# Designing an antibody Fv against sporulation protein Cse60

Cse60 sequence: MMKVKLFEESTSEYLEDAINDFLEKEDLLTIEEIKYQVTDIRAGLIFTALMLYEKNDRYYTKDVIDE

Starting Fv, numbered sequentially along each chain: VH: EVQLQQSGAELVKPGASVKLSCKASGYTFTDNAIYWVKQRPGQGPEWIGEIRPKTDKTKFNEKFKSKATLTVDKSSSTAYIQLSSLTSEDSAVYYCSSLIIDYKRATLDAYWGQGTTLTVSS VL: DVVMTQTPKFLLVSAGDRVTITCKASQSIYKDIAWYQQKPGQSPKLLIYYADVRHTGVPDRFTGSGYGTDFTFTISAVQAEDLAVYFCQQYLKSQRTFGGGTKLEIK

The predicted pose of the binder on its target:
């Protein structure tokens, strides 16, 4: 089932951390696309990412988990 | 009202360790990084490192990576810095601080604790 | 690391004088710079952010300008109560680096 996740952070380092935290917390993911955008709000730059992803079934991924 | 309340002055001997605290109130503790600053007379402030309470993730100025350890206690909304192997070079005022950006209003607020004076003396 | 080089280190002026302080960043920080006032014995107070936006309640005599690497902070007519150390801070990067500070004294 296709899902989206929006990330918004005040630095690029925080954005990277947020994305990696999501990926570490969520097993069984297929990432289809990540769109990256930097916007100048009048307090500073805001760093955003929109992730399009699919969350796989545990049964399905168990059949695929082969080293 | 956002407040960062720091622990009291410390006088310690060389070679010891010390743990300083910063209690946050008036905002959601887990939403923002808390960073620490060292300030000595006649020198500019130095960013030591930060901790994000939600994830316990830390980042450090390379100069302080082996000197400082950062932790949080989420239940008391308190951040800590532990300074190890103290020398006279560690004598300074230490601040906790947080920068908070409101993306909707496009505003920035900067919050600072009152500072903790650390004196390392024989 | 983004290095912030602040000048001058010290100013002695008369009340009513115009004060100019500069910060130069070692790489572009766009407008992600803040200016602080630190009065003796106090913690820093935010005056300016986004290079030129005054924080709430800050008097109009305090102004800032700049983009990229070169930034200026100005006090248009110094008052006795402005005795403080002033410093810049970049906030583009997570490592919030500071200028070395400018001590302002009034005759």
């Amino acid at each position: 089932m296709m899902k989206v996740k929006l990330f918004e952070e005040s630095t690029s380092e925080y954005l990277e951390d947020a994305i990696n935290d999501f990926l570490e917390k969520e097993d069984l993911l297929t990432i289809e696309e990540i769109k990256y955008q930097v916007t100048d709000i009048r307090a500073g730059l805001i760093f955003t990412a929109l992730m399009l992803y699919e969350k796989n079934d545990r049964y399905y991924t168990k059949d695929v988990i082969d080293e | 009202e956002v407040q960062l309340q720091q622990s009291g002055a410390e006088l310690v001997k060389p070679g010891a360790s010390v743990k300083l605290s910063c209690k946050a109130s008036g905002y959601t503790f887990t939403d923002n990084a808390i960073y620490w600053v060292k300030q000595r007379p006649g020198q500019g402030p130095e960013w030591i490192g930060e901790i994000r309470p939600k994830t316990d993730k830390t980042k450090f100025n390379e100069k302080f990576k082996s000197k400082a350890t950062l932790t949080v206690d989420k239940s008391s909304s308190t951040a800590y810095i532990q300074l190890s192997s103290l020398t006279s070079e560690d004598s300074a005022v230490y601040y906790c601080s947080s920068l908070i950006i409101d993306y909707k209003r496009a505003t920035l607020d900067a919050y600072w604790g009152q500072g903790t004076t650390l004196t390392v003396s024989s | 690391d983004v290095v912030m080089t602040q000048t001058p280190k010290f100013l002695l002026v008369s009340a009513g004088d115009r004060v100019t302080i500069t910060c130069k960043a070692s790489q572009s920080i766009y407008k992600d710079i803040a200016w602080y006032q630190q009065k003796p014995g106090q913690s820093p107070k935010l005056l300016i952010y986004y290079a030129d936006v005054r924080h709430t309640g800050v008097p109009d005599r305090f102004t800032g300008s700049g983009y990229g690497t070169d930034f200026t902070f100005t006090i248009s007519a110094v008052q006795a109560e402005d005795l403080a150390v002033y410093f810049c801070q970049q906030y583009l990067k997570s490592q919030r680096t500071f200028g070395g500070g400018t001590k302002l004294e009034i005759k």

Every structure and effect described here comes from computational prediction, not measurement.

## The third CDRs

The first design swaps VH tyrosine 103 to valine and VL serine 94 to glutamine. Tyr103 lies against target Ile41 and Ile46 and hydrogen-bonds to the Ser10 backbone, while Ser94 rests on target Tyr14. The pair is predicted to improve binding and becomes the incumbent, the best design so far. Val103 keeps both isoleucine contacts without the hydrogen bond. Gln94 keeps Tyr14 and adds packing and a backbone hydrogen bond with target Glu13, which may outweigh the loss of VH Lys59's salt bridge to target Asp17.

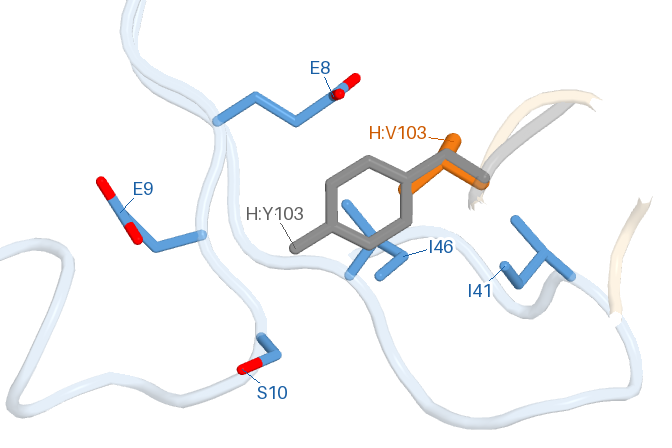
VH tyrosine 103 to valine near target Ser10, Ile41 and Ile46, with the old side chain gray, the new one orange and the target blue. Each close-up shows one of several predicted models, with close polar atoms joined by dashes; a bond that most other predictions lack is treated as absent in the text.

The same positions change again, VH valine 103 to histidine beside the isoleucines and VL glutamine 94 to arginine beside Glu13 and Tyr14. Binding is predicted to be impaired, so the incumbent stays. His103 adds a hydrogen bond to target Glu8, and Arg94 forms a salt bridge with Asp17, while VH Arg52 shifts from Asp17 to target Glu9. The new bridge may merely displace an existing one.

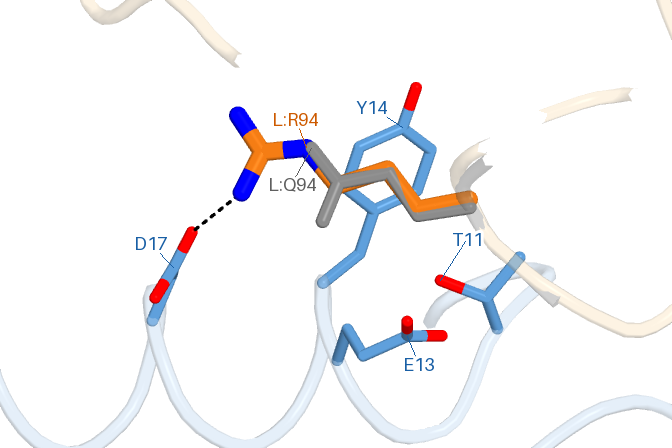
VL glutamine 94 to arginine, with target Glu13, Tyr14 and Asp17.

Next come VH leucine 108 to glutamine and VL aspartate 32 to glycine, in CDR-L1. Leu108 grazes target Ala43, whereas Asp32 lies on target Gly44 and hydrogen-bonds to the Leu45 backbone. These swaps are predicted to impair binding and are dropped. Gln108 stays peripheral, Gly32 makes no lasting contact, and VL Tyr91 and Leu92 lose interactions with target Ala43 and Phe47. Removing the side chain at 32 plausibly loosens the surrounding fit.

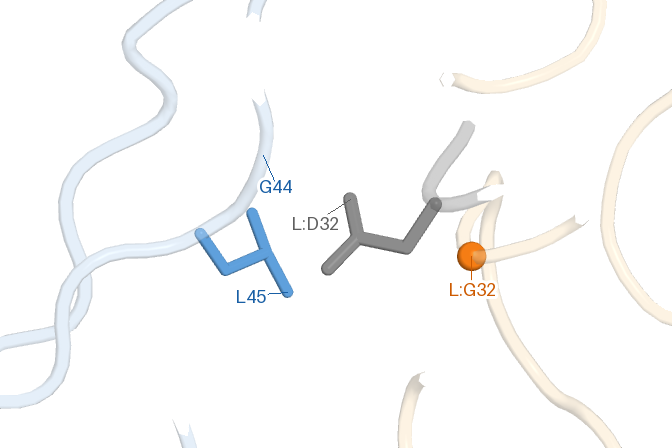
VL aspartate 32 to glycine, with target Gly44 and Leu45.

## The target helix and the interface rim

This design swaps VH arginine 52 to lysine and VL arginine 96 to lysine. Arg52 leans on Tyr14 and pairs with Asp17, and Arg96 only brushes target Thr11 and Tyr14. Predicted binding is essentially unchanged, and the incumbent stands. Lys52 keeps Tyr14 but loses the salt bridge, while Lys96 remains marginal, so that bridge seems dispensable here.

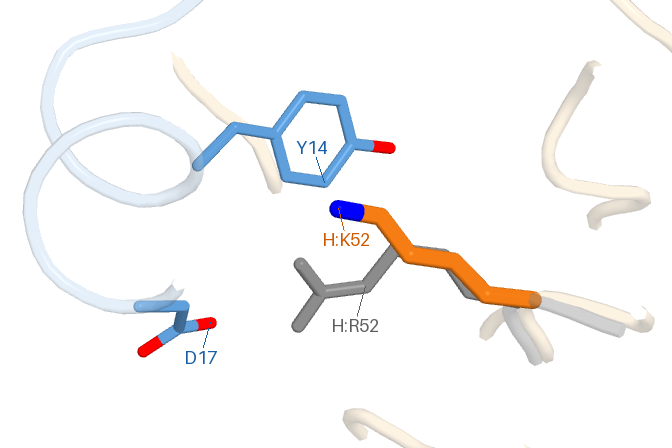
VH arginine 52 to lysine, with target Tyr14 and Asp17.

Two rim residues change, VH threonine 55 to lysine and VH alanine 106 to isoleucine. Thr55 skims target Asp21, and Ala106 skims target Ile41, Arg42 and Ala43. The prediction is about level, and neither swap is kept. Ile106 settles against Arg42, but Lys55 hardly reaches Asp21. A nearby opposite charge does not guarantee a salt bridge.

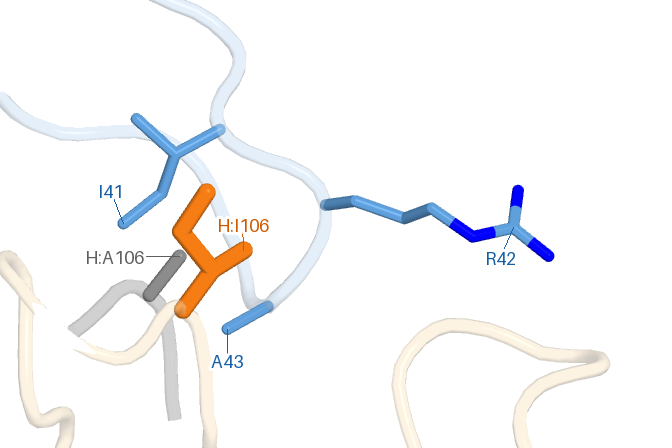
VH alanine 106 to isoleucine, with target Ile41, Arg42 and Ala43.

## Around the target's Ile41 to Phe47 stretch

VH leucine 108 to tyrosine, at the edge of Ala43, accompanies VL leucine 92 to arginine, where the leucine sits on Phe47. The design is predicted to impair binding severely and is set aside. Tyr108 still only grazes Ala43. Arg92 touches Leu45 and Phe47, but VL Asp32 loses its hold on Gly44 and Leu45, and VH Arg52 again moves to Glu9. A charge against this hydrophobic patch is a likely cost.

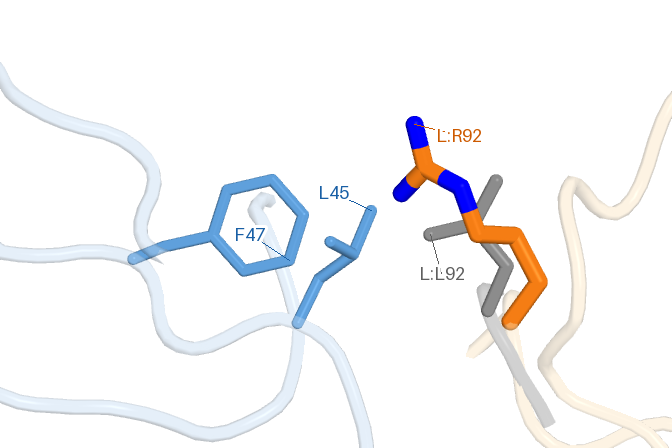
VL leucine 92 to arginine, with target Leu45 and Phe47.

The next swaps are VH lysine 57 to asparagine and VH isoleucine 101 to phenylalanine. Lys57 forms a salt bridge with Asp21, and Ile101 lightly touches target Ser10, Ile41, Ala43 and Ile46. Together they are predicted to impair binding, leaving the incumbent in place. Asn57 offers Asp21 a neutral hydrogen bond, Phe101 presses on Ser10 and Ala43, and Arg52 trades Asp17 for Glu9. Either the lost charge or the added bulk could be responsible.

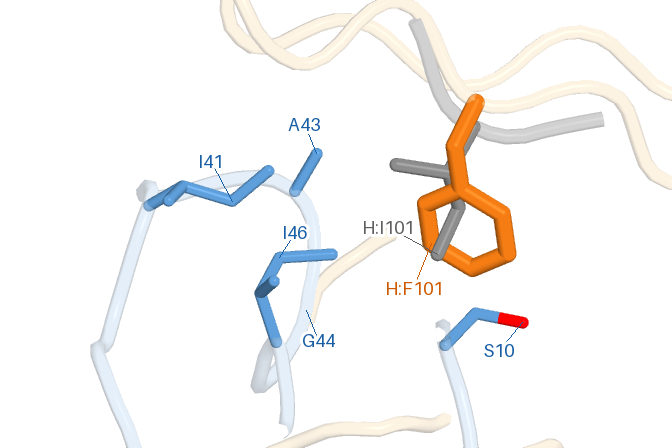
VH isoleucine 101 to phenylalanine, with target Ser10, Ile41, Ala43 and Ile46.

VL tyrosine 50 to histidine is paired with VL lysine 93 to arginine. Tyr50 hydrogen-bonds to target Asp40 and covers it along with Arg42, Ala43 and Gly44, while Lys93 has only glancing contact with target Thr11, Ser12 and Glu13. Binding is predicted to improve, making this the incumbent. His50 preserves the hydrogen bond with a smaller ring that still meets Arg42 and Ala43. Arg93 gains a salt bridge with Glu13, a plausible contributor.

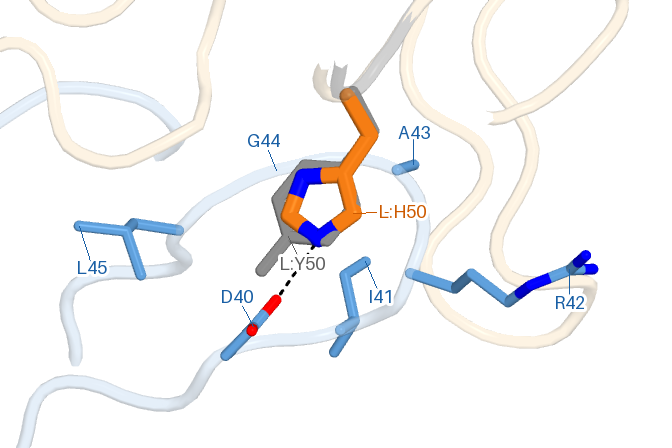
VL tyrosine 50 to histidine, with target Asp40 through Leu45.

The following design swaps VL tyrosine 30 to glutamate and VL histidine 50 to methionine. Both old residues hydrogen-bond to Asp40, and Tyr30 also lies against Asp40 and Leu45. A large impairment of binding is predicted, and both swaps are discarded. Glu30 keeps only Leu45, Met50 covers Arg42 through Gly44, and VL Asp32 loses its contacts. Asp40 is left without either partner and with another acid nearby, which probably explains much of the loss.

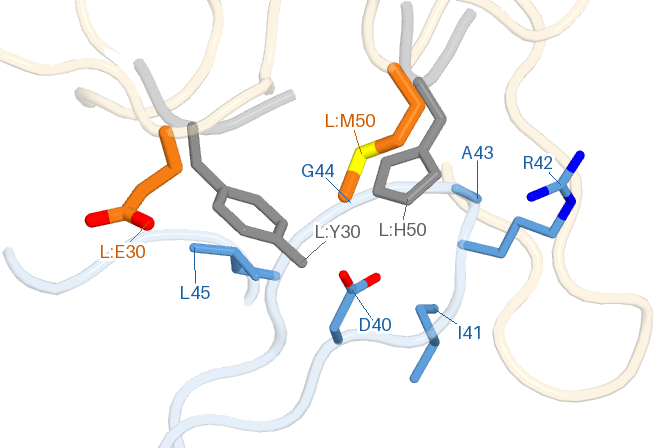
VL histidine 50 to methionine and tyrosine 30 to glutamate, with target Asp40 through Leu45.

## Target Tyr14 and the Gly44 region

VH glutamate 50 to aspartate comes with VH leucine 108 to isoleucine. Glu50 both packs against Tyr14 and hydrogen-bonds to it, and Leu108 is marginal at Ala43. These conservative swaps are predicted to impair binding sharply and are not kept. Asp50 retains the hydrogen bond but loses the packing, while Ile108 sits more closely on Ala43. Glutamate's extra reach may matter, though the contact changes seem small for such a loss.

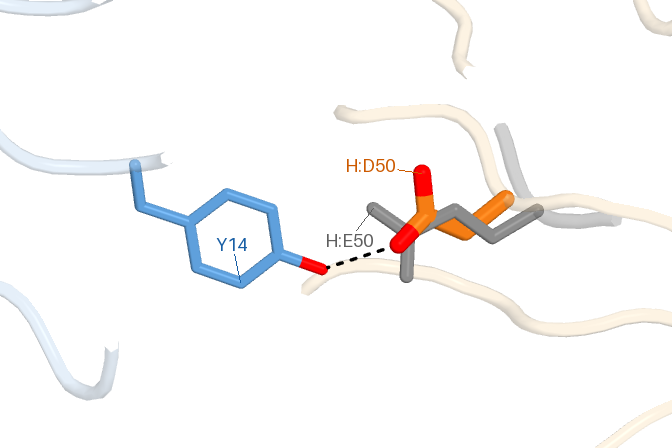
VH glutamate 50 to aspartate, with target Tyr14.

Here the swaps are VL aspartate 32 to glutamate, beside Gly44 and Leu45, and VL valine 53 to methionine, which just reaches Arg42. Predicted binding holds steady, so the incumbent remains. Glu32 keeps the backbone hydrogen bond and adds Leu45 packing, Met53 stays peripheral, and VL Leu92 loses Phe47. The gain and loss may cancel.

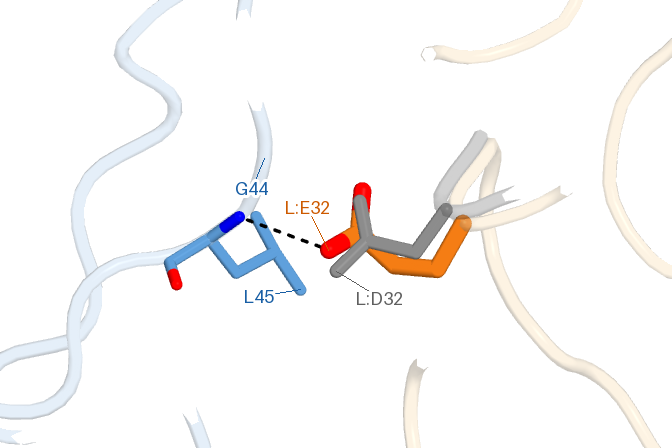
VL aspartate 32 to glutamate, with target Gly44 and Leu45.

VH glutamate 50 to glycine, at Tyr14, joins VL aspartate 32 to tyrosine, at Gly44 and Leu45. The combination is predicted to impair binding greatly and is dropped. The complex is too uncertain for its contacts to be read. Losing the Tyr14 partner or crowding Gly44 with a ring are both possible causes.

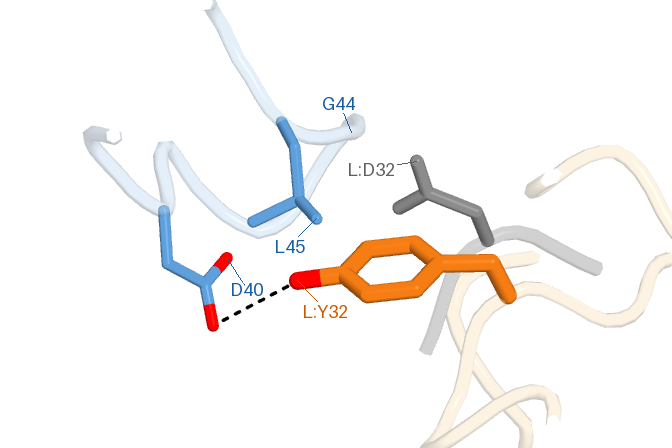
VL aspartate 32 to tyrosine, with target Asp40, Gly44 and Leu45.

## The VL loops and CDR-H2

This design swaps VL histidine 50 to lysine and returns VL arginine 93 to lysine. The old residues engage Asp40 and Glu13, respectively. Little change in binding is predicted, and the incumbent stays. Both lysines form salt bridges with those acids, and Lys50 also hydrogen-bonds to the Ile41 backbone. VL Tyr30 lets go of Asp40 and VH Val103 of Ile41, perhaps offsetting the gains.

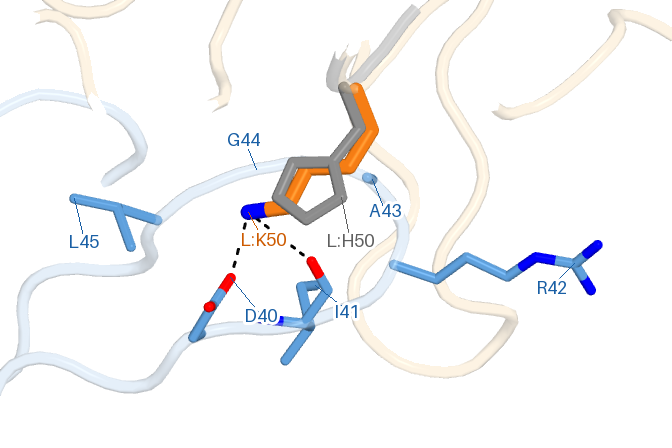
VL histidine 50 to lysine, with target Asp40 through Leu45.

Next are VL aspartate 32 to valine and VL leucine 92 to phenylalanine. Asp32 holds Gly44 and the Leu45 backbone, and Leu92 touches Phe47. The swaps are predicted to improve binding and give a new incumbent. Val32 rests on Leu45, Phe92 spans Leu45 and Phe47, and VL Arg93 now also packs against Glu13. Fuller hydrophobic coverage apparently outweighs the lost hydrogen bonds from position 32 to Leu45 and from VL Tyr30 to Asp40.

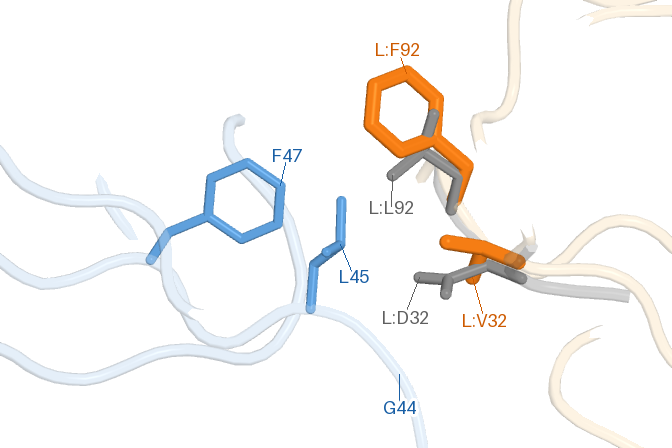
VL leucine 92 to phenylalanine and aspartate 32 to valine, with target Gly44, Leu45 and Phe47.

VH arginine 52 to tryptophan is combined with VL glutamine 94 to asparagine. Both old residues touch Tyr14, with Arg52 also bridging to Asp17 and Gln94 making its backbone hydrogen bond with Glu13. Binding is predicted to be heavily impaired, and the design is set aside. Trp52 keeps Tyr14, and VH Lys59 takes over Asp17. Asn94 hydrogen-bonds to Thr11 instead of Glu13, and Arg93 loses its Glu13 packing. Since lysine at 52 was tolerated without the bridge, tryptophan's bulk or the weakened Glu13 contacts are likelier causes.

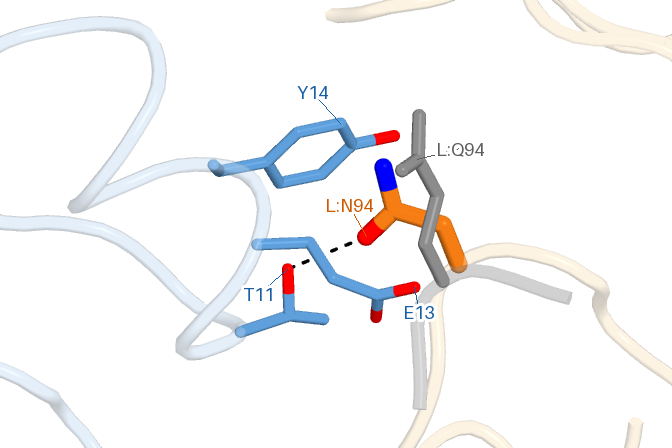
VL glutamine 94 to asparagine, with target Thr11, Glu13 and Tyr14.

## What Cse60 wants from a binder

The best design carries VH Val103 and VL Val32, His50, Phe92, Arg93 and Gln94. It has a confidently modelled interface and is predicted to bind far better than the start.

Final sequence: VH: EVQLQQSGAELVKPGASVKLSCKASGYTFTDNAIYWVKQRPGQGPEWIGEIRPKTDKTKFNEKFKSKATLTVDKSSSTAYIQLSSLTSEDSAVYYCSSLIIDVKRATLDAYWGQGTTLTVSS VL: DVVMTQTPKFLLVSAGDRVTITCKASQSIYKVIAWYQQKPGQSPKLLIYHADVRHTGVPDRFTGSGYGTDFTFTISAVQAEDLAVYFCQQYFRQQRTFGGGTKLEIK

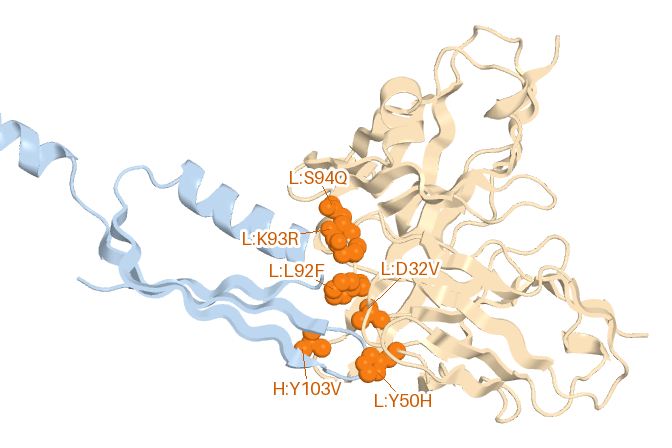
The final complex, with the target pale blue, the binder pale orange and side chains that differ from the start as orange spheres.

Because swaps came in pairs, individual preferences are inferences. Along the target helix, the predictions favor glutamate at VH 50 for Tyr14, positive side chains at VH 52 and 57 near Asp17 and Asp21, and arginine or lysine at VL 93 with glutamine at VL 94 for Glu13.

From target Asp40 to Phe47, they favor a hydrogen-bond donor at VL 50 for Asp40 and a compact hydrophobic residue at VH 103 for Ile41. VL Tyr49 and Tyr91 stay against Ala43, while VL Tyr30, Val32 and Phe92 cover Leu45, with Phe92 extending to Phe47.

The predictions argue against shortening VH 50, putting glycine or a large ring at VL 32, placing a charge at VL 92, and leaving Asp40 without a partner. Every design that alters VH Leu108 also fares worse, although that residue has little contact with the target.